User: The target is a TIGR04076 family protein from Chloroflexota.

Target sequence: MARFNDVEIIVDSVMKNECPRGYKVGDRWFVKGGNTPRTEICASAYNSIAPALRVLCMGGKHPWDTEDGSTLAMCPDSNVGLIFKLKKVEAE

Starting nanobody, numbered sequentially along the chain: EVQLVESGGGLVQAGGSLRLSCVASGIEELSLVGAWYRQPPGNERDWVATIFDYNTEYADSVKGRFTVSRDNAKNTLYLQMNSLEPEDTATYYCWDVHHKIWGQGTLVTVSS

All structures and binding effects here are computed predictions, not measurements.

The first round is Asn55→Arg in the binder's CDR2, where Asn has no steady target contact. How does it alter recognition?

Advisor: Predicted recognition improves, and this becomes the parent sequence. Arg55 lies against target Met74 and Pro76 and hydrogen-bonds to the backbone of Cys75 and Pro76. Its length probably lets it reach backbone oxygens that Asn cannot.

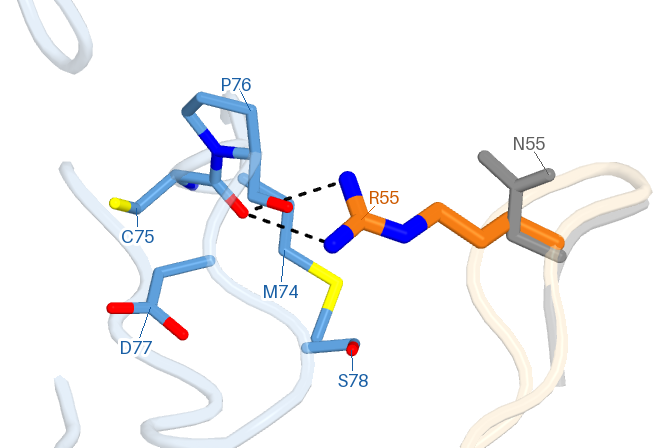
Asn55→Arg beside target Met74, Cys75 and Pro76, with the old side chain gray, the new one orange and target residues blue. Throughout, dashed lines are the polar contacts of just the one model drawn; the description keeps to bonds found in a majority of the models.

User: Val33 in CDR1 rests on target Leu72. What does Val33→Leu do to the bound state?

Advisor: The modelled bound state is destabilised, so Val stays. Leu33 meets target Ile83 instead of Leu72, suggesting that the longer side chain fits poorly here.

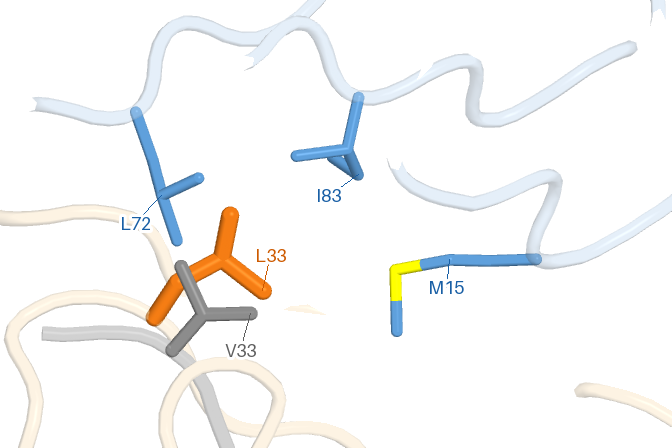
Val33→Leu near target Leu72 and Ile83.

User: Binder Glu29 grazes target Pro63, and Glu57 touches target Ser78. Is Glu29→Phe/Glu57→Met worse at binding than the parent sequence?

Advisor: No, it is predicted to be far better, and both changes are kept. Phe29 has no steady contact, while Met57 nestles among target Lys16, Met74, Ser78 and Gly81. Binder Arg55 gains a hydrogen bond to the target's Met74 backbone, and His98 one to target Ser70. A flexible, nonpolar side chain plausibly fills the site at 57 better than Glu, though neither change is tested alone.

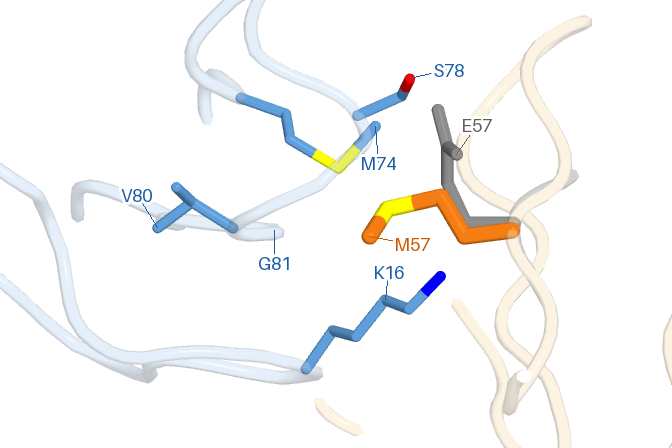
Glu57→Met among target Lys16, Met74, Ser78 and Gly81.

User: How does Leu30→Ile/Thr50→Asn/Phe52→Leu/Arg55→Ser affect recognition? The old residues touch, respectively, target Trp64, Met15, the Leu72–Met74 strand and the Met74–Pro76 backbone.

Advisor: Predicted recognition worsens sharply, and the variant is dropped. No reliable binding arrangement emerges. Losing Arg55's hydrogen bonds may contribute, but the changes cannot be separated.

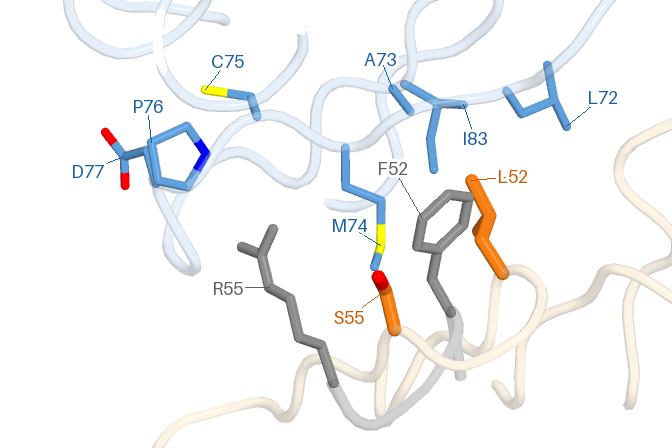
Phe52→Leu and Arg55→Ser along target Leu72 to Pro76.

User: Binder Leu30 leans on target Trp64. How would you characterise the bound state with Leu30→Met?

Advisor: It is essentially unaltered in the prediction, so Leu stays. Met30 makes no steady contact, while binder Phe29 settles onto target Pro63. Leu30's contact looks dispensable.

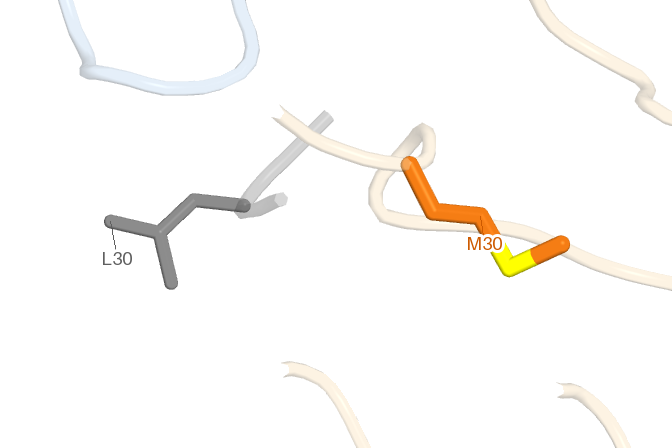
Leu30→Met, with the old binder overlaid on the new pose.

User: Met57 fills the site by target Lys16 and Met74, and Val97 in CDR3 only brushes target residues such as Leu72 and Ile83. Does Met57→Val/Val97→Ser bind worse?

Advisor: Yes, far worse by prediction, with no dependable placement on the target, so it is discarded. Val may be too short at 57, or Ser too polar at 97.

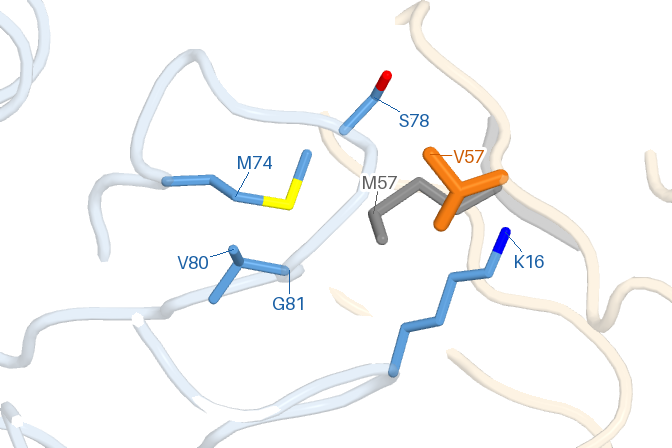
Met57→Val overlaid on the parent's pose, near target Lys16, Met74 and Ser78.

User: Next is Val33→Thr/Phe52→His/His98→Asn/His99→Arg. Val33 touches target Leu72, and Phe52 covers target Leu72 to Met74. His98 contacts target Thr66, Thr71 and Leu72 and hydrogen-bonds to Ser70, while His99 skims Thr66. What happens to recognition?

Advisor: It is predicted to improve, giving a new parent sequence. Thr33 and His52 preserve their predecessors' contacts. Asn98 hydrogen-bonds to both the side chain and backbone of target Ser70, and Arg99 rests on target Thr66. Binder Phe29 also gains target Pro63, and Val97 gains Leu72. A compact amide may suit this polar loop, but the credit belongs to the group.

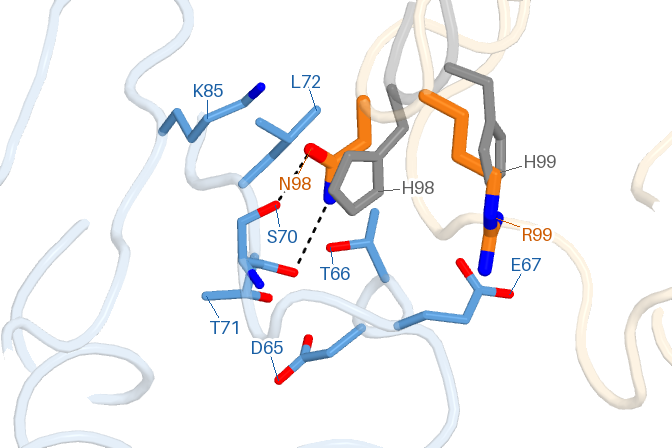
His98→Asn and His99→Arg near target Thr66, Glu67, Ser70 and Leu72.

User: Gly34 in CDR1 has no steady target contact. What is the impact of Gly34→Met on the bound state?

Advisor: The computed bound state is stabilised, and Met34 joins the parent sequence. It makes no steady contact either, and binder Thr50 loses target Met15, so contacts do not explain the gain. Met might support the nanobody's own core.

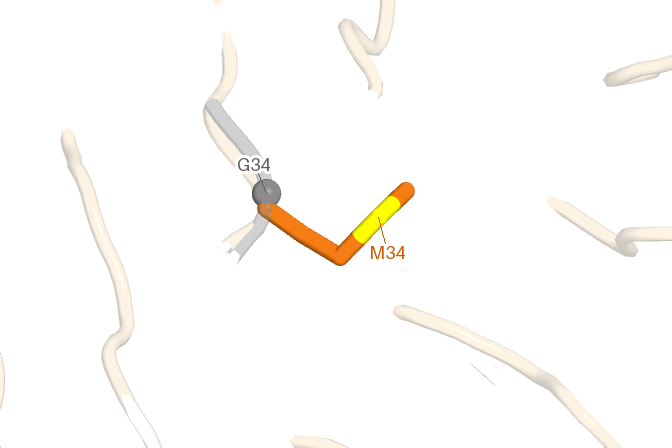
Gly34→Met, with no target residue close enough to draw.

User: Leu30 now just grazes target Trp64, Thr33 and Val97 touch target Leu72, and Met57 still sits by target Met74. Is Leu30→Arg/Thr33→Trp/Met57→Phe/Val97→His a weaker binder?

Advisor: Yes, it is expected to be far weaker and is set aside. No convincing complex forms. Bulky rings at 33, 57 and 97 could crowd the interface, though none can be blamed individually.

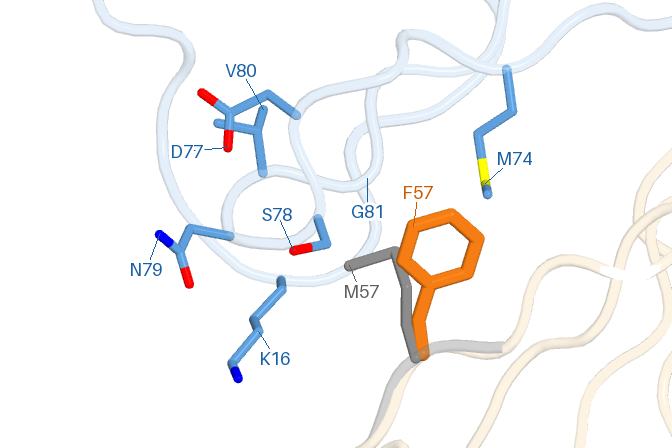
Met57→Phe overlaid on the parent's pose, near target Lys16, Met74 and Ser78.

User: Asn98 touches target Thr66 and Leu72 and hydrogen-bonds to Ser70. How does Asn98→Arg alter recognition?

Advisor: Modelled recognition becomes much worse, so Asn stays. Arg98 forms a salt bridge with target Asp68 and retains Leu72 and a bond to Ser70, but gives up Thr66 and the Ser70 backbone. Binder Thr33 loses target Leu72, and Arg99 loses a hydrogen bond to the target's Asp65 backbone. The new charge pair apparently cannot make up for the disturbed fit.

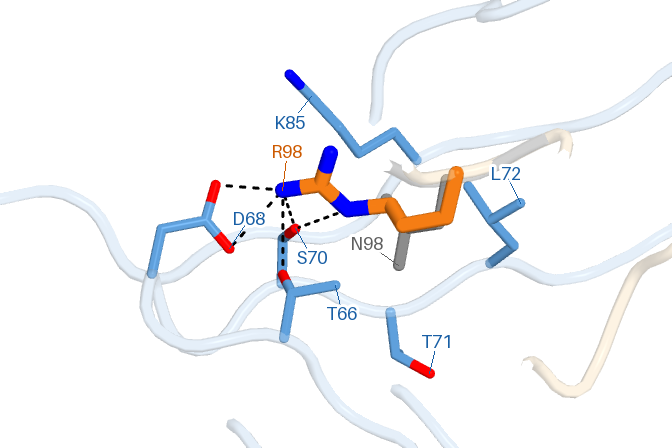
Asn98→Arg near target Thr66, Asp68, Ser70 and Leu72.

User: With Leu30 hardly reaching target Trp64, how does Leu30→Phe affect the bound state?

Advisor: Predicted stability is about the same, and Leu remains. Phe30 only skims Trp64 too. Binder Thr50 gains target Met15 and Arg55 gains Pro76, while Arg99 loses its bond to target Asp65. Position 30 seems peripheral.

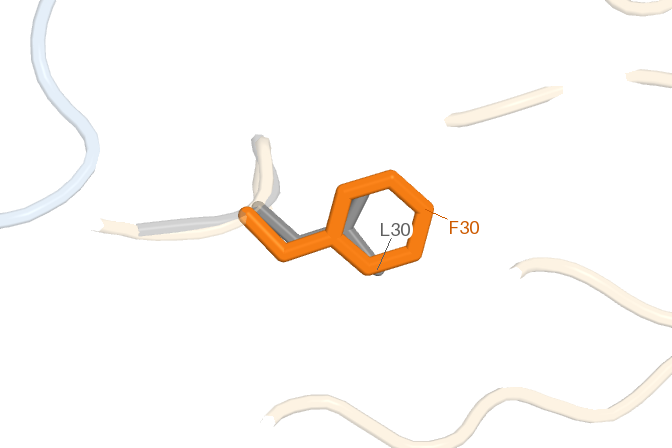
Leu30→Phe, with no target residue close enough to draw.

User: Is Phe29→Tyr/Arg55→Tyr/Tyr58→Ile/Asn98→Phe worse at binding? Phe29 touches target Pro63, and the others hydrogen-bond to the target's Met74–Cys75 backbone, Lys16 and Ser70, respectively.

Advisor: Yes, the prediction is far worse, and the parent sequence stands. Tyr29 and Ile58 preserve the old contacts. Tyr55 still touches target Met74 but bonds to the Pro76 backbone instead. Phe98 lies against target Thr66, Ser70, Leu72 and Lys85 without hydrogen bonding, while binder Thr33 and Arg99 lose contacts. The lost bonds at 55 and 98 are plausible causes.

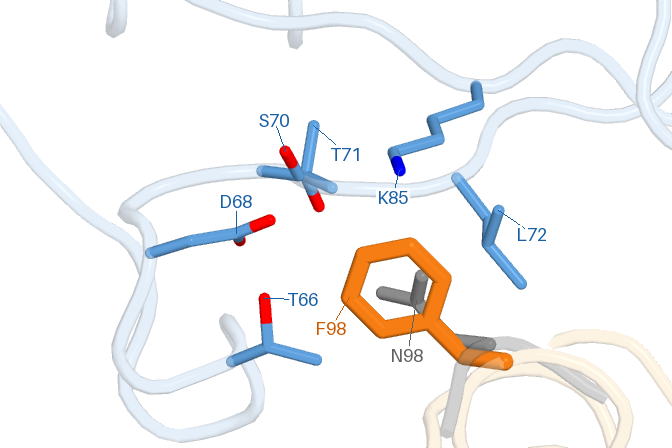
Asn98→Phe near target Thr66, Ser70, Leu72 and Lys85.

User: Consider Phe29→Leu/Arg55→Ala/Arg99→Lys/Lys100→Leu. Phe29 meets target Pro63, and Arg55 holds the target's Met74–Cys75 backbone. Arg99 contacts target Asp65 and Thr66 and forms a salt bridge with Glu67, as Lys100 does with target Asp12. How does recognition respond?

Advisor: It deteriorates greatly in the prediction, with no trustworthy pose, so nothing is kept. Removing Arg55's hydrogen bonds and Lys100's charge together may cost too much.

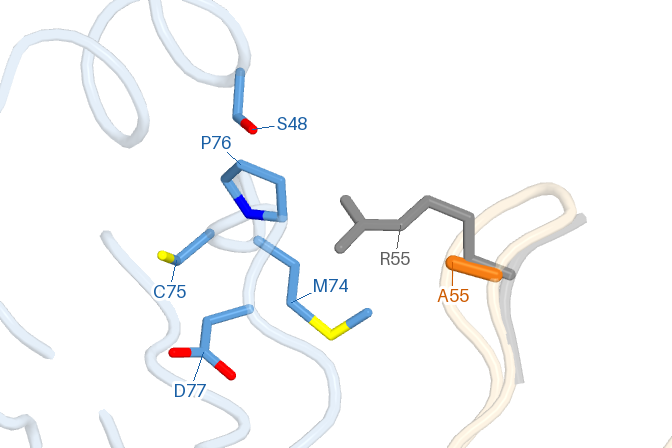
Arg55→Ala overlaid on the parent's pose, near target Met74, Cys75 and Pro76.

User: Tyr58 in CDR2 makes a backbone hydrogen bond to target Lys16. What does Tyr58→Ala do to the bound state?

Advisor: The modelled bound state is practically unaltered, and Tyr stays. Ala58 makes the same bond, which probably explains why the ring is not missed.

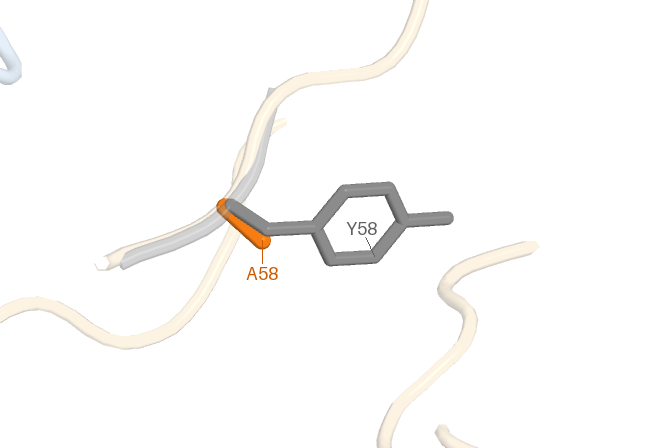
Tyr58→Ala, with no target residue close enough to draw.

User: In CDR1, Leu30 and Ser31 brush target Trp64, Thr33 touches target Leu72, and Ala35 grazes target Met15. Does Leu30→Lys/Ser31→Thr/Thr33→Val/Ala35→Thr bind worse?

Advisor: Yes, computed binding is far worse, and the variant is dropped. Thr31 sits more firmly on Trp64, and the other changed positions keep similar contacts. However, binder Phe29 loses target Pro63, and Asn98 loses the target's Ser70 backbone. The changes may jointly shift the binding loops.

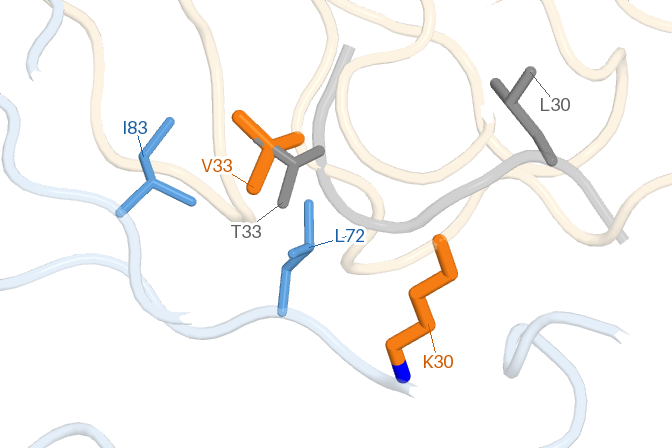
Thr33→Val and Leu30→Lys, with target Leu72 and Ile83.

User: Arg55 lies on target Met74 and bonds to the Met74–Cys75 backbone. How does Arg55→Pro alter recognition?

Advisor: Predicted recognition worsens, so Arg stays. Pro55 has no steady contact. Binder Thr50 picks up target Met15 and Met74, while Arg99 loses its bond to target Asp65. Pro cannot donate hydrogen bonds, which likely accounts for the decline.

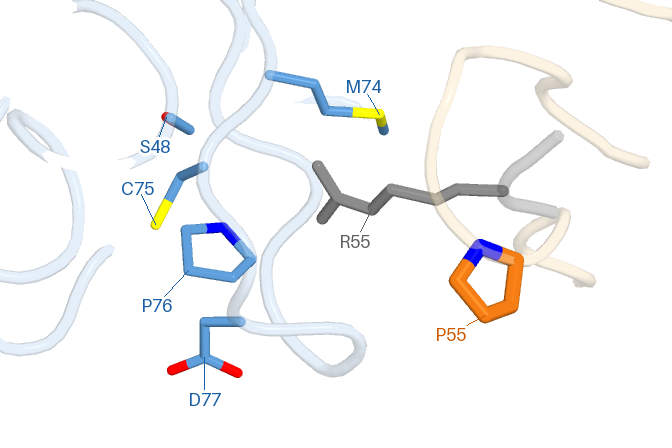
Arg55→Pro beside target Met74, Cys75 and Pro76.

User: Phe29 rests on target Pro63. How would you characterise the bound state after Phe29→Tyr?

Advisor: It is predicted to be about as stable, and Phe is retained. Tyr29 keeps Pro63 and adds target Trp64, so either ring seems to serve at this edge.

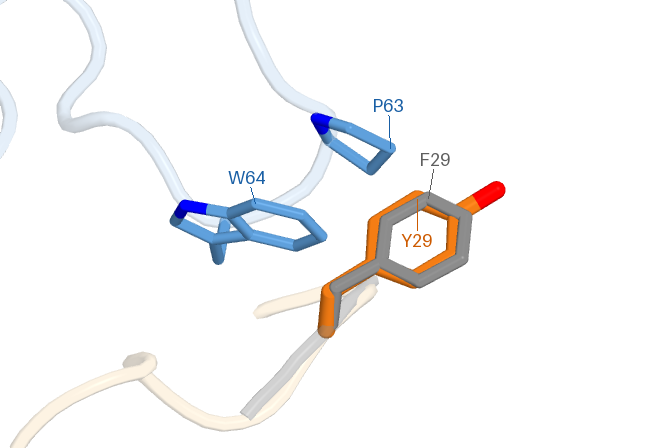
Phe29→Tyr near target Pro63 and Trp64.

User: Thr33 touches target Leu72. Is Thr33→Val alone worse at binding than the parent sequence?

Advisor: Yes, it is predicted to be worse, so Thr stays. Val33 still touches Leu72, but binder His52 loses target Ala73, and Arg99 its bond to target Asp65. The two side chains are similar in shape, so Thr's hydroxyl may help position its neighbours.

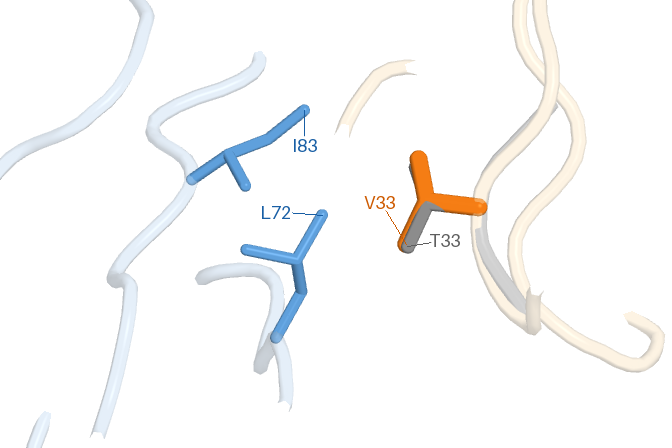
Thr33→Val near target Leu72 and Ile83.

User: Which design is best overall, and what does this target want?

Advisor: The best carries Glu29→Phe/Val33→Thr/Gly34→Met/Phe52→His/Asn55→Arg/Glu57→Met/His98→Asn/His99→Arg. It is predicted to bind far better than the starting nanobody, with a confidently modelled interface.

Final sequence: EVQLVESGGGLVQAGGSLRLSCVASGIEFLSLTMAWYRQPPGNERDWVATIHDYRTMYADSVKGRFTVSRDNAKNTLYLQMNSLEPEDTATYYCWDVNRKIWGQGTLVTVSS

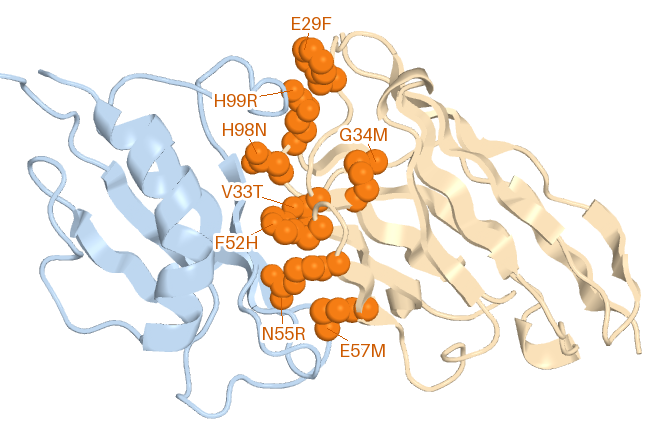
The final complex, with the target pale blue, the binder pale orange and side chains that differ from the start as orange spheres.

Single changes show most clearly what the predictions favor: a long hydrogen-bond donor, Arg55, for the target's Met74–Cys75 backbone; compact, polar Asn98 for target Ser70; small Thr33 against target Leu72; and Met rather than Gly at 34, away from the target. Grouped changes also support flexible Met57 between target Lys16 and Met74, and are compatible with His52 over target Ala73 and Met74.

Other modelled contacts look worth preserving, though none is tested alone. Binder Tyr37 and Trp47 cover target Met15, Leu32 meets target Trp64, and Val97 meets target Leu72. Binder Asp60, Arg99 and Lys100 pair with the opposite charges of target Lys16, Glu67 and Asp12.

The predictions tolerate Tyr at 29, Met or Phe at 30, and Ala at 58. They disfavor Leu or Val at 33, Pro at 55 and Arg at 98. Less certainly, they argue against adding bulky rings at 33, 57, 97 or 98, or shortening 55 or 57.